User: The target is a bacterial dTDP-4-dehydrorhamnose 3,5-epimerase.

Target sequence: MSKLVPKIISGGNYTDKRGQLEFYNEFNMSPIKRVYFTTHFDTNVTRAWQGHSIESRWFNCVKGSFIVKLVEIDDWENPSDNLKVYEYELSANKQEILYIPNGFANGFKALENNAKLMIMSNYGFNEIENDQIRFDQNNWAKWDKN

Starting antibody Fv, with heavy (HC) and light (LC) chains each numbered sequentially: VH: QVQLQESGPGLVKPSETLSLTCTVSGFKISHFSWHWVRQAPGKGLEWLGVINPEGRTRYNTPFTSRLTISVDTSKNQFSLKLSSVTAADTAVYYCARLLVMYFDHWGQGTLVTVSS VL: EIVLTQSPDFQSVTPKEKVTITCRASQSVEQFLHWYQQKPDQSPKLLIKHASTLASGIPSRFSGSGSGTDFTLTINSLEAEDAATYYCQQSLYSKVTFGQGTKLEIK

Computed backbone of the complex, before any changes:
Amino acid sequence: MSKLVPKIISGGNYTDKRGQLEFYNEFNMSPIKRVYFTTHFDTNVTRAWQGHSIESRWFNCVKGSFIVKLVEIDDWENPSDNLKVYEYELSANKQEILYIPNGFANGFKALENNAKLMIMSNYGFNEIENDQIRFDQNNWAKWDKN
Amino acid sequence: QVQLQESGPGLVKPSETLSLTCTVSGFKISHFSWHWVRQAPGKGLEWLGVINPEGRTRYNTPFTSRLTISVDTSKNQFSLKLSSVTAADTAVYYCARLLVMYFDHWGQGTLVTVSS
Amino acid sequence: EIVLTQSPDFQSVTPKEKVTITCRASQSVEQFLHWYQQKPDQSPKLLIKHASTLASGIPSRFSGSGSGTDFTLTINSLEAEDAATYYCQQSLYSKVTFGQGTKLEIK
Repeated sequence: MSKLVPKIISGGNYTDKRGQLEFYNEFNMSPIKRVYFTTHFDTNVTRAWQGHSIESRWFNCVKGSFIVKLVEIDDWENPSDNLKVYEYELSANKQEILYIPNGFANGFKALENNAKLMIMSNYGFNEIENDQIRFDQNNWAKWDKN
Repeated sequence: QVQLQESGPGLVKPSETLSLTCTVSGFKISHFSWHWVRQAPGKGLEWLGVINPEGRTRYNTPFTSRLTISVDTSKNQFSLKLSSVTAADTAVYYCARLLVMYFDHWGQGTLVTVSS
Repeated sequence: EIVLTQSPDFQSVTPKEKVTITCRASQSVEQFLHWYQQKPDQSPKLLIKHASTLASGIPSRFSGSGSGTDFTLTINSLEAEDAATYYCQQSLYSKVTFGQGTKLEIK
């Protein structure tokens, strides 16, 4: 029906003498069937573009920070050269979950050494393995800034 | 334009290893999932396995001990090895590309006969 | 594993008649059920993707319907060139499966 777009799900925190509680009370977790983590040891690694036509993803930065770029794929065999690029900076200092609807390709790059990203999916392990399509990382966006 | 071409020996002796290569043109092999499917004479299609863009493989249950699928990105090829073959492995072997859950391109197929 | 069961296995058909082939999945595959045509000594050819979407270059006399577990391929006004074996396929789950096939012959 209506087309979904990427969005930030905001959370909060509470701090006292013992430490900090970070929470995501607005996050509807009922679709989540899988969670895993990826760590980038340095800022030289770019993972782009990872396309999922059926699977949705949720990203949360748990250590350091990442730049994340998304494009909605118009033709999975031969996508347009000039797709809209959604851009987000995710940081462990902010309680933000990036929702990535199905039909998008994602790319991300660590902005700090040893940054860690939590990745959640609405499909379980071994359920959607055939829903992976990659595109050249130089499509649609540049990953190196001056 | 995408083309898939199977190659390899058409005759293999029992107990030996069947080895086939699929050469891909028109797209980078590292971007898609690549499958092997076979068809015994007069029979239906039987899925053998896949190698995905990350290099992970998955094999159909009857073949898990005998099947190896691999990729050579420098040659834009992926390959099948099926060990310990018998006459039951005689079939036309197809390589195929999966696009959004369906096979949009198939090779022309190559008949492999297992005979002493 | 998802078992796909086609019906019928074989049908002898008269040109210009309507033909219906069914595919039943052992559990839901949502809309991710695809149909292929295979003529003798040829590779399979994609006809219908995602249950109901016609593949590029496929004549409009072919149509598909269904979701979940029950799917149908329809050929409206059969042509002689449509004599072939037809397969359904799913790949939503890790193991790709095909139906056993439906052979159509012209009377």

Advisor: Every structure and binding outcome here is a prediction, and nothing is measured.

User: The first trial pairs HC p.Phe32Leu with LC p.Tyr93Asn. HC Phe32 rests against target Ile133, and the LC Tyr93 backbone hydrogen-bonds to target Asn130. Does the pair make the association less stable?

Advisor: No, predicted stability is about the same, so the starting design remains the current lead. Both contacts survive, probably because leucine still offers a hydrophobic surface and a backbone bond does not need the tyrosine ring.

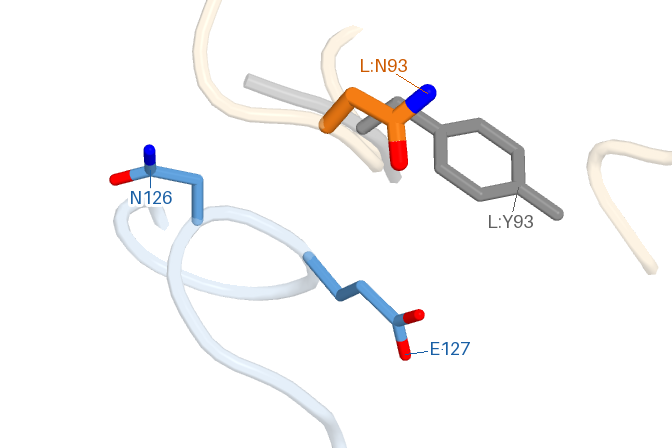
LC p.Tyr93Asn is shown with the old side chain in gray, the new one in orange, and target Asn126 and Glu127 in blue. These views use one predicted model apiece and draw its polar contacts as dashes; the text goes by what most predictions agree on, which may be fewer bonds.

User: HC Val100 sits against target Ser53 and Trp76. Does HC p.Val100Met strengthen binding?

Advisor: No, predicted binding stays about the same, and valine stays. Methionine touches the same two residues, so its length seems to add little. Elsewhere, HC His31 gains a hydrogen bond to target Asp136 and LC Leu92 meets target Tyr123, while HC His105 loses its bond to target Glu77.

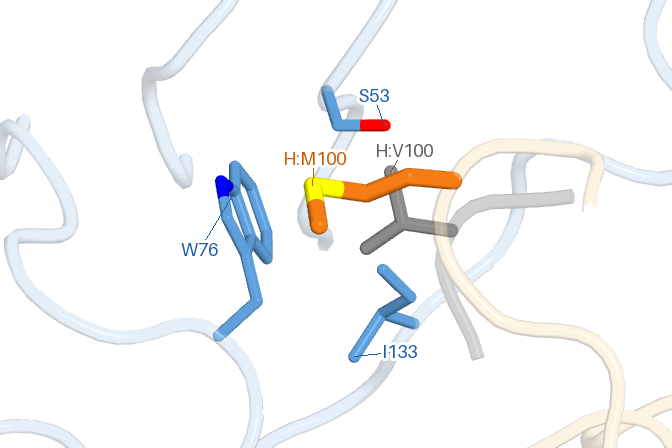
HC p.Val100Met is shown with target Ser53, Trp76 and Ile133.

User: HC His31 lies along target Arg134, Phe135 and Asp136, hydrogen-bonding to the backbone of that arginine. HC Arg97 forms a salt bridge with target Glu77. What do HC p.His31Glu and HC p.Arg97Asn together do to affinity?

Advisor: They lower predicted affinity sharply, and neither is kept. The antibody cannot be placed reliably on the target, so its new contacts are unknown. Plausibly, glutamate is repelled by target Asp136, while neutral asparagine gives up the salt bridge to target Glu77. The trial cannot show how much each edit contributes.

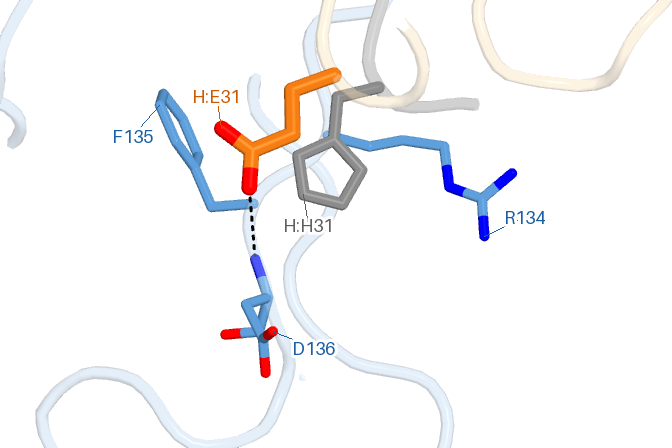
HC p.His31Glu is shown with target Arg134, Phe135 and Asp136.

User: HC Arg56, in CDR-H2, leans on target Phe125. True or false: HC p.Arg56Trp strengthens binding.

Advisor: False; predicted binding is essentially unchanged, and the current lead stands. Tryptophan finds no lasting partner, though packing increases between HC Arg97 and target Glu77, and from LC Glu30 and LC Leu92 onto target Tyr123. The contact with target Phe125 appears dispensable.

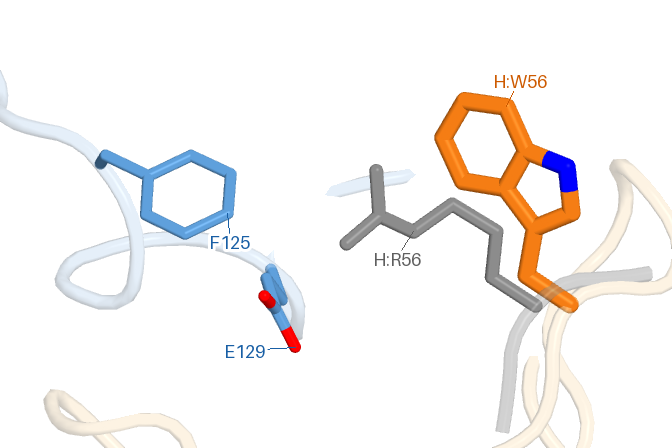
HC p.Arg56Trp is shown with target Phe125 and Glu129.

User: HC Phe27, in CDR-H1, only grazes target Glu77. What would you expect from HC p.Phe27Met?

Advisor: Expect roughly unchanged binding, so phenylalanine stays. Methionine makes no consistent contact. The extra packing seen in the previous trial recurs, and HC His31 loses a hydrogen bond to the backbone of target Arg134. This position probably lies too near the edge for the swap to matter.

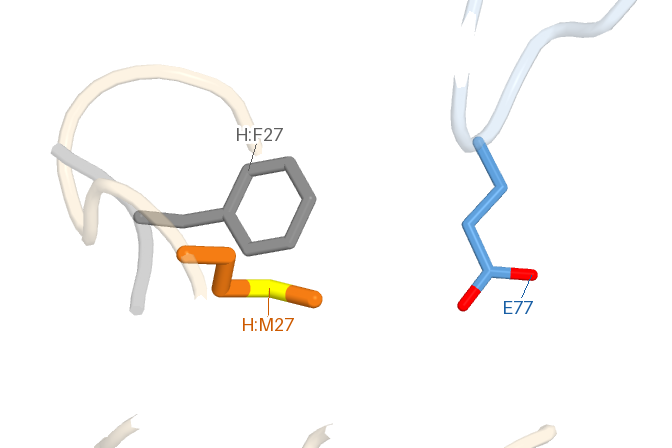
HC p.Phe27Met is shown with target Glu77.

User: LC Phe32, in CDR-L1, lies against target Ile54. What's the binding outcome of LC p.Phe32Tyr?

Advisor: No meaningful shift is predicted, and the edit is dropped. Tyrosine meets the same isoleucine, which suggests that the ring makes the contact and the added hydroxyl offers nothing useful.

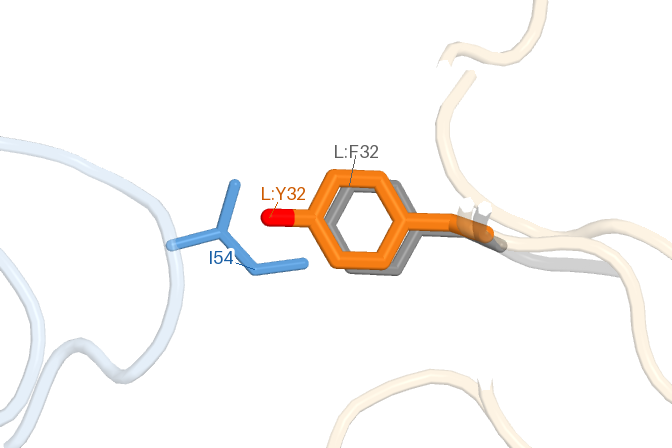
LC p.Phe32Tyr is shown with target Ile54.

User: LC Ser91, in CDR-L3, touches target Asn130 and hydrogen-bonds to it through its own backbone. Does LC p.Ser91Asn make the association less stable?

Advisor: No, computed stability is about the same, and serine stays. The new asparagine only brushes target Asn130, and the bond is gone. The contacts do not explain why that costs so little.

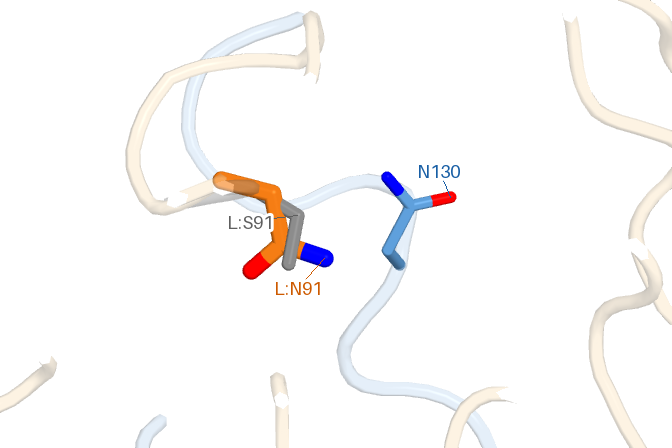
LC p.Ser91Asn is shown with target Asn130.

User: Next door, LC Leu92 makes only glancing contact with target Tyr123, Glu127 and Ile128. Does LC p.Leu92Phe strengthen binding?

Advisor: Yes, it strengthens predicted binding, and this variant becomes the current lead. Phenylalanine settles against all three residues and forms a backbone-to-backbone hydrogen bond with target Ile128. The larger, flat ring probably fills space along this loop that leucine leaves open.

Elsewhere, HC Arg58 gains packing with target Glu129 and a hydrogen bond to target Asn130, and LC Glu30 presses against target Tyr123. HC His105 loses its bond to target Glu77.

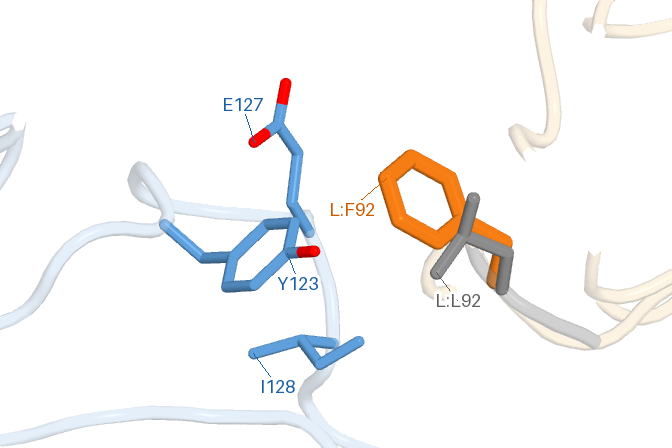
LC p.Leu92Phe is shown with target Tyr123, Glu127 and Ile128.

User: In the current lead, HC Val100 still touches target Ser53 and Trp76. What does HC p.Val100Ile do to affinity?

Advisor: Nothing meaningful; predicted affinity holds steady, and valine is retained. Isoleucine keeps both contacts and also reaches target Ile54 and Ile133, but HC Leu99 loses touch with target Trp76. Since methionine is also neutral here, valine seems to supply enough hydrophobic bulk.

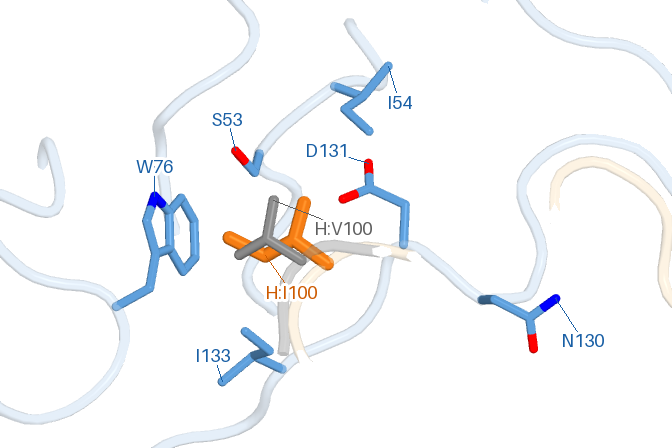
HC p.Val100Ile is shown with target Ser53, Ile54, Trp76, Asn130, Asp131 and Ile133.

User: HC Leu98, in CDR-H3, rests on target Asn130. True or false: HC p.Leu98Ile strengthens binding.

Advisor: True, predicted binding improves, and the edit joins LC Phe92 in the current lead. Isoleucine still rests on target Asn130, but the surrounding bonds rearrange. That asparagine gains a hydrogen bond from HC His35, while losing its bond to HC Arg58 and both its bond and packing with LC Ser91. HC Arg58 and LC Ser94 each gain a bond to target Asn126.

Isoleucine branches closer to the backbone than leucine, which may seat the target loop more favorably among its neighbors.

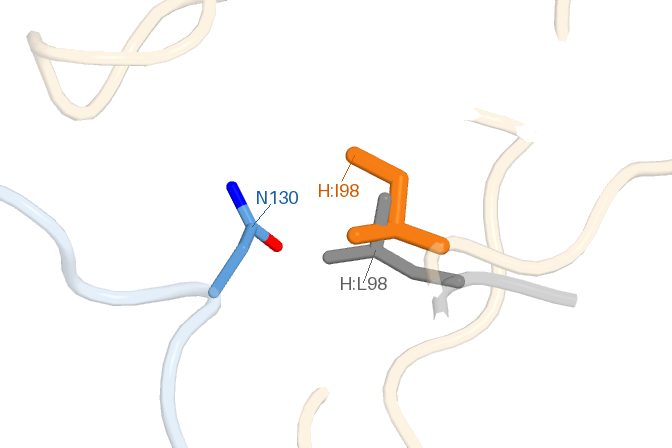
HC p.Leu98Ile is shown with target Asn130.

User: HC Arg58 now hydrogen-bonds to target Asn126 and forms a salt bridge with target Glu129. What would you expect from HC p.Arg58Lys?

Advisor: Expect roughly unchanged binding, with arginine staying in the current lead. Lysine preserves both interactions, so either long, positive side chain appears to serve. Nearby, LC Ser94 gives up hydrogen bonds to target Asn126 and Glu129 but gains packing against the latter.

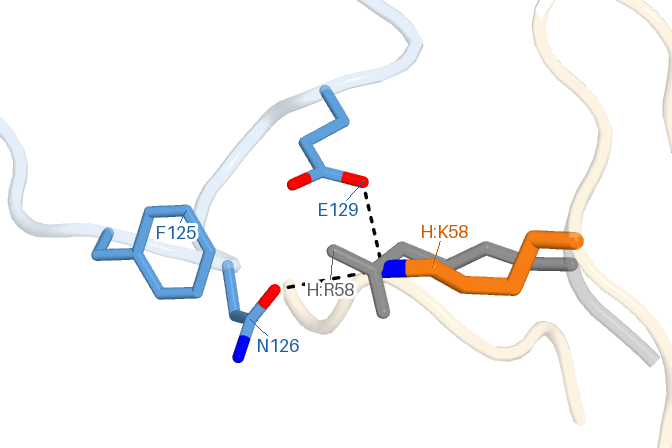
HC p.Arg58Lys is shown with target Phe125, Asn126 and Glu129.

User: LC His50, in CDR-L2, just reaches target Ile54. What's the binding outcome of LC p.His50Met?

Advisor: There is no meaningful shift in modelled binding, so histidine stays. Methionine also only skims the isoleucine, probably too lightly for its hydrophobicity to help. LC Ser94 gains packing against target Glu129, and LC Glu30 loses its hydrogen bond to target Tyr123.

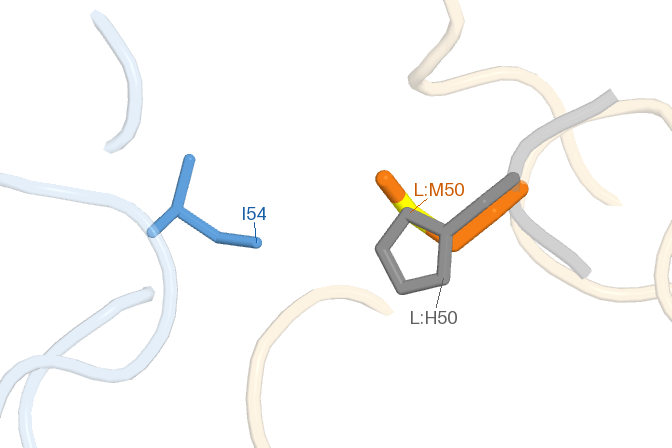
LC p.His50Met is shown with target Ile54.

User: LC p.His50Tyr replaces the same histidine at the edge of target Ile54. Does it make the association less stable?

Advisor: No, predicted stability is about the same, and the current lead is unchanged. Tyrosine does make fuller contact with target Ile54. That residue already meets LC Phe32 and HC Met101, so covering it further may be worth little.

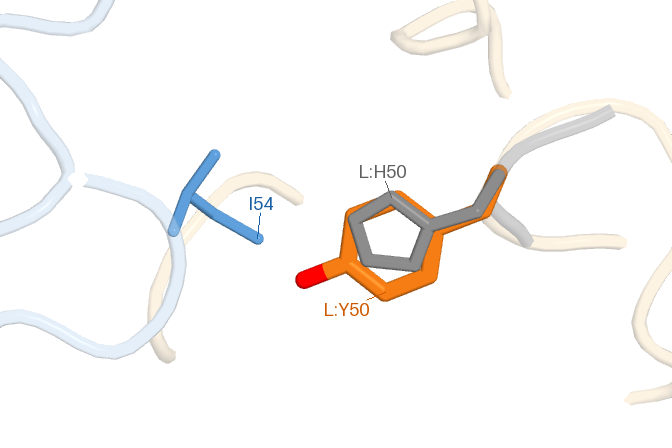
LC p.His50Tyr is shown with target Ile54.

User: HC Ser33 scarcely contacts target Asn130. LC Ser94 lies against target Asn126, hydrogen-bonds to its backbone and side chain, and also bonds to target Glu129. Do HC p.Ser33Asn and LC p.Ser94Phe together strengthen binding?

Advisor: Yes, they strengthen predicted binding, and both enter the current lead. HC Asn33 hydrogen-bonds to target Asn130 and to the backbone of target Glu129. LC Phe94 keeps the packing and the backbone-to-backbone bond with target Asn126 but loses serine's other bonds. HC Val100 also parts from target Trp76.

Asparagine's longer reach may secure the loop, and the ring may make up for lost bonds by covering more surface. Neither edit is tried alone, so the gain belongs to the pair.

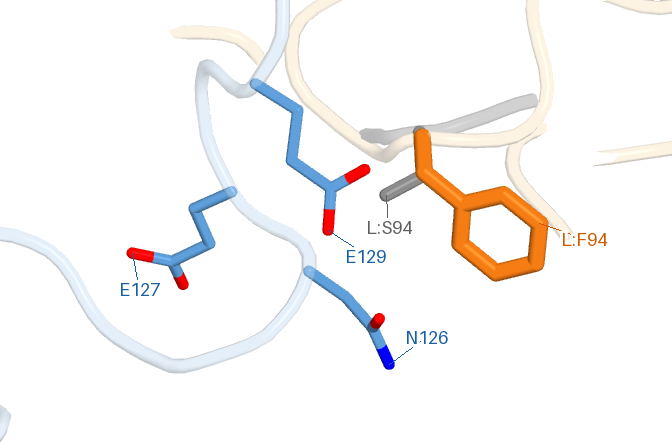
LC p.Ser94Phe is shown with target Asn126, Glu127 and Glu129.

User: Which design ranks best overall?

Advisor: The one carrying LC p.Leu92Phe, HC p.Leu98Ile, HC p.Ser33Asn and LC p.Ser94Phe. Its predicted binding is far better than the starting design's, and its interface is modelled with confidence.

Final sequence: VH: QVQLQESGPGLVKPSETLSLTCTVSGFKISHFNWHWVRQAPGKGLEWLGVINPEGRTRYNTPFTSRLTISVDTSKNQFSLKLSSVTAADTAVYYCARILVMYFDHWGQGTLVTVSS VL: EIVLTQSPDFQSVTPKEKVTITCRASQSVEQFLHWYQQKPDQSPKLLIKHASTLASGIPSRFSGSGSGTDFTLTINSLEAEDAATYYCQQSFYFKVTFGQGTKLEIK

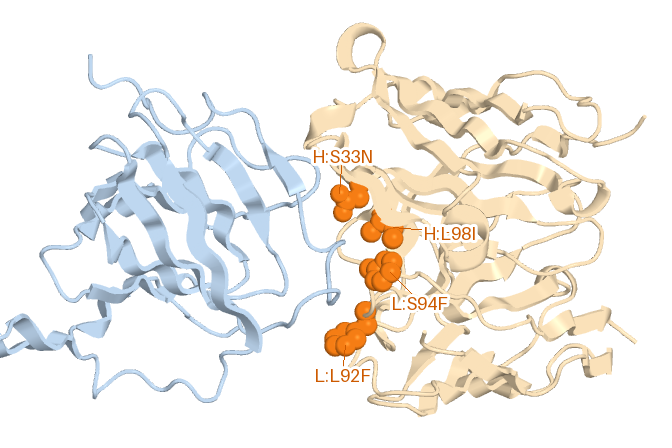
The whole final complex is shown with the target in pale blue, the binder in pale orange, and side chains that differ from the start as orange spheres.

User: What does this target want from a binder?

Advisor: The predictions favor a close fit to the target loop from Tyr123 to Asn130, which every retained edit touches. That means an aromatic ring at LC 92, isoleucine over leucine at HC 98, and HC Asn33 together with LC Phe94, with HC His35 also bonding to target Asn130.

Around that loop, the modelled interface uses hydrophobic side chains: HC Phe32 and HC Leu99 against target Ile133, and HC Val100, HC Met101 and LC Phe32 against target Ile54. HC His31 holds the backbone of target Arg134. Opposite charges pair HC Lys28 with target Asp136, HC Glu54 with target Arg134, HC Arg97 with target Glu77, and arginine or lysine at HC 58 with target Glu129.

Extra bulk at HC 100, tryptophan at HC 56 and added contact from LC 50 bring no predicted gain. Above all, the predictions argue against making HC 31 acidic while removing the positive charge at HC 97.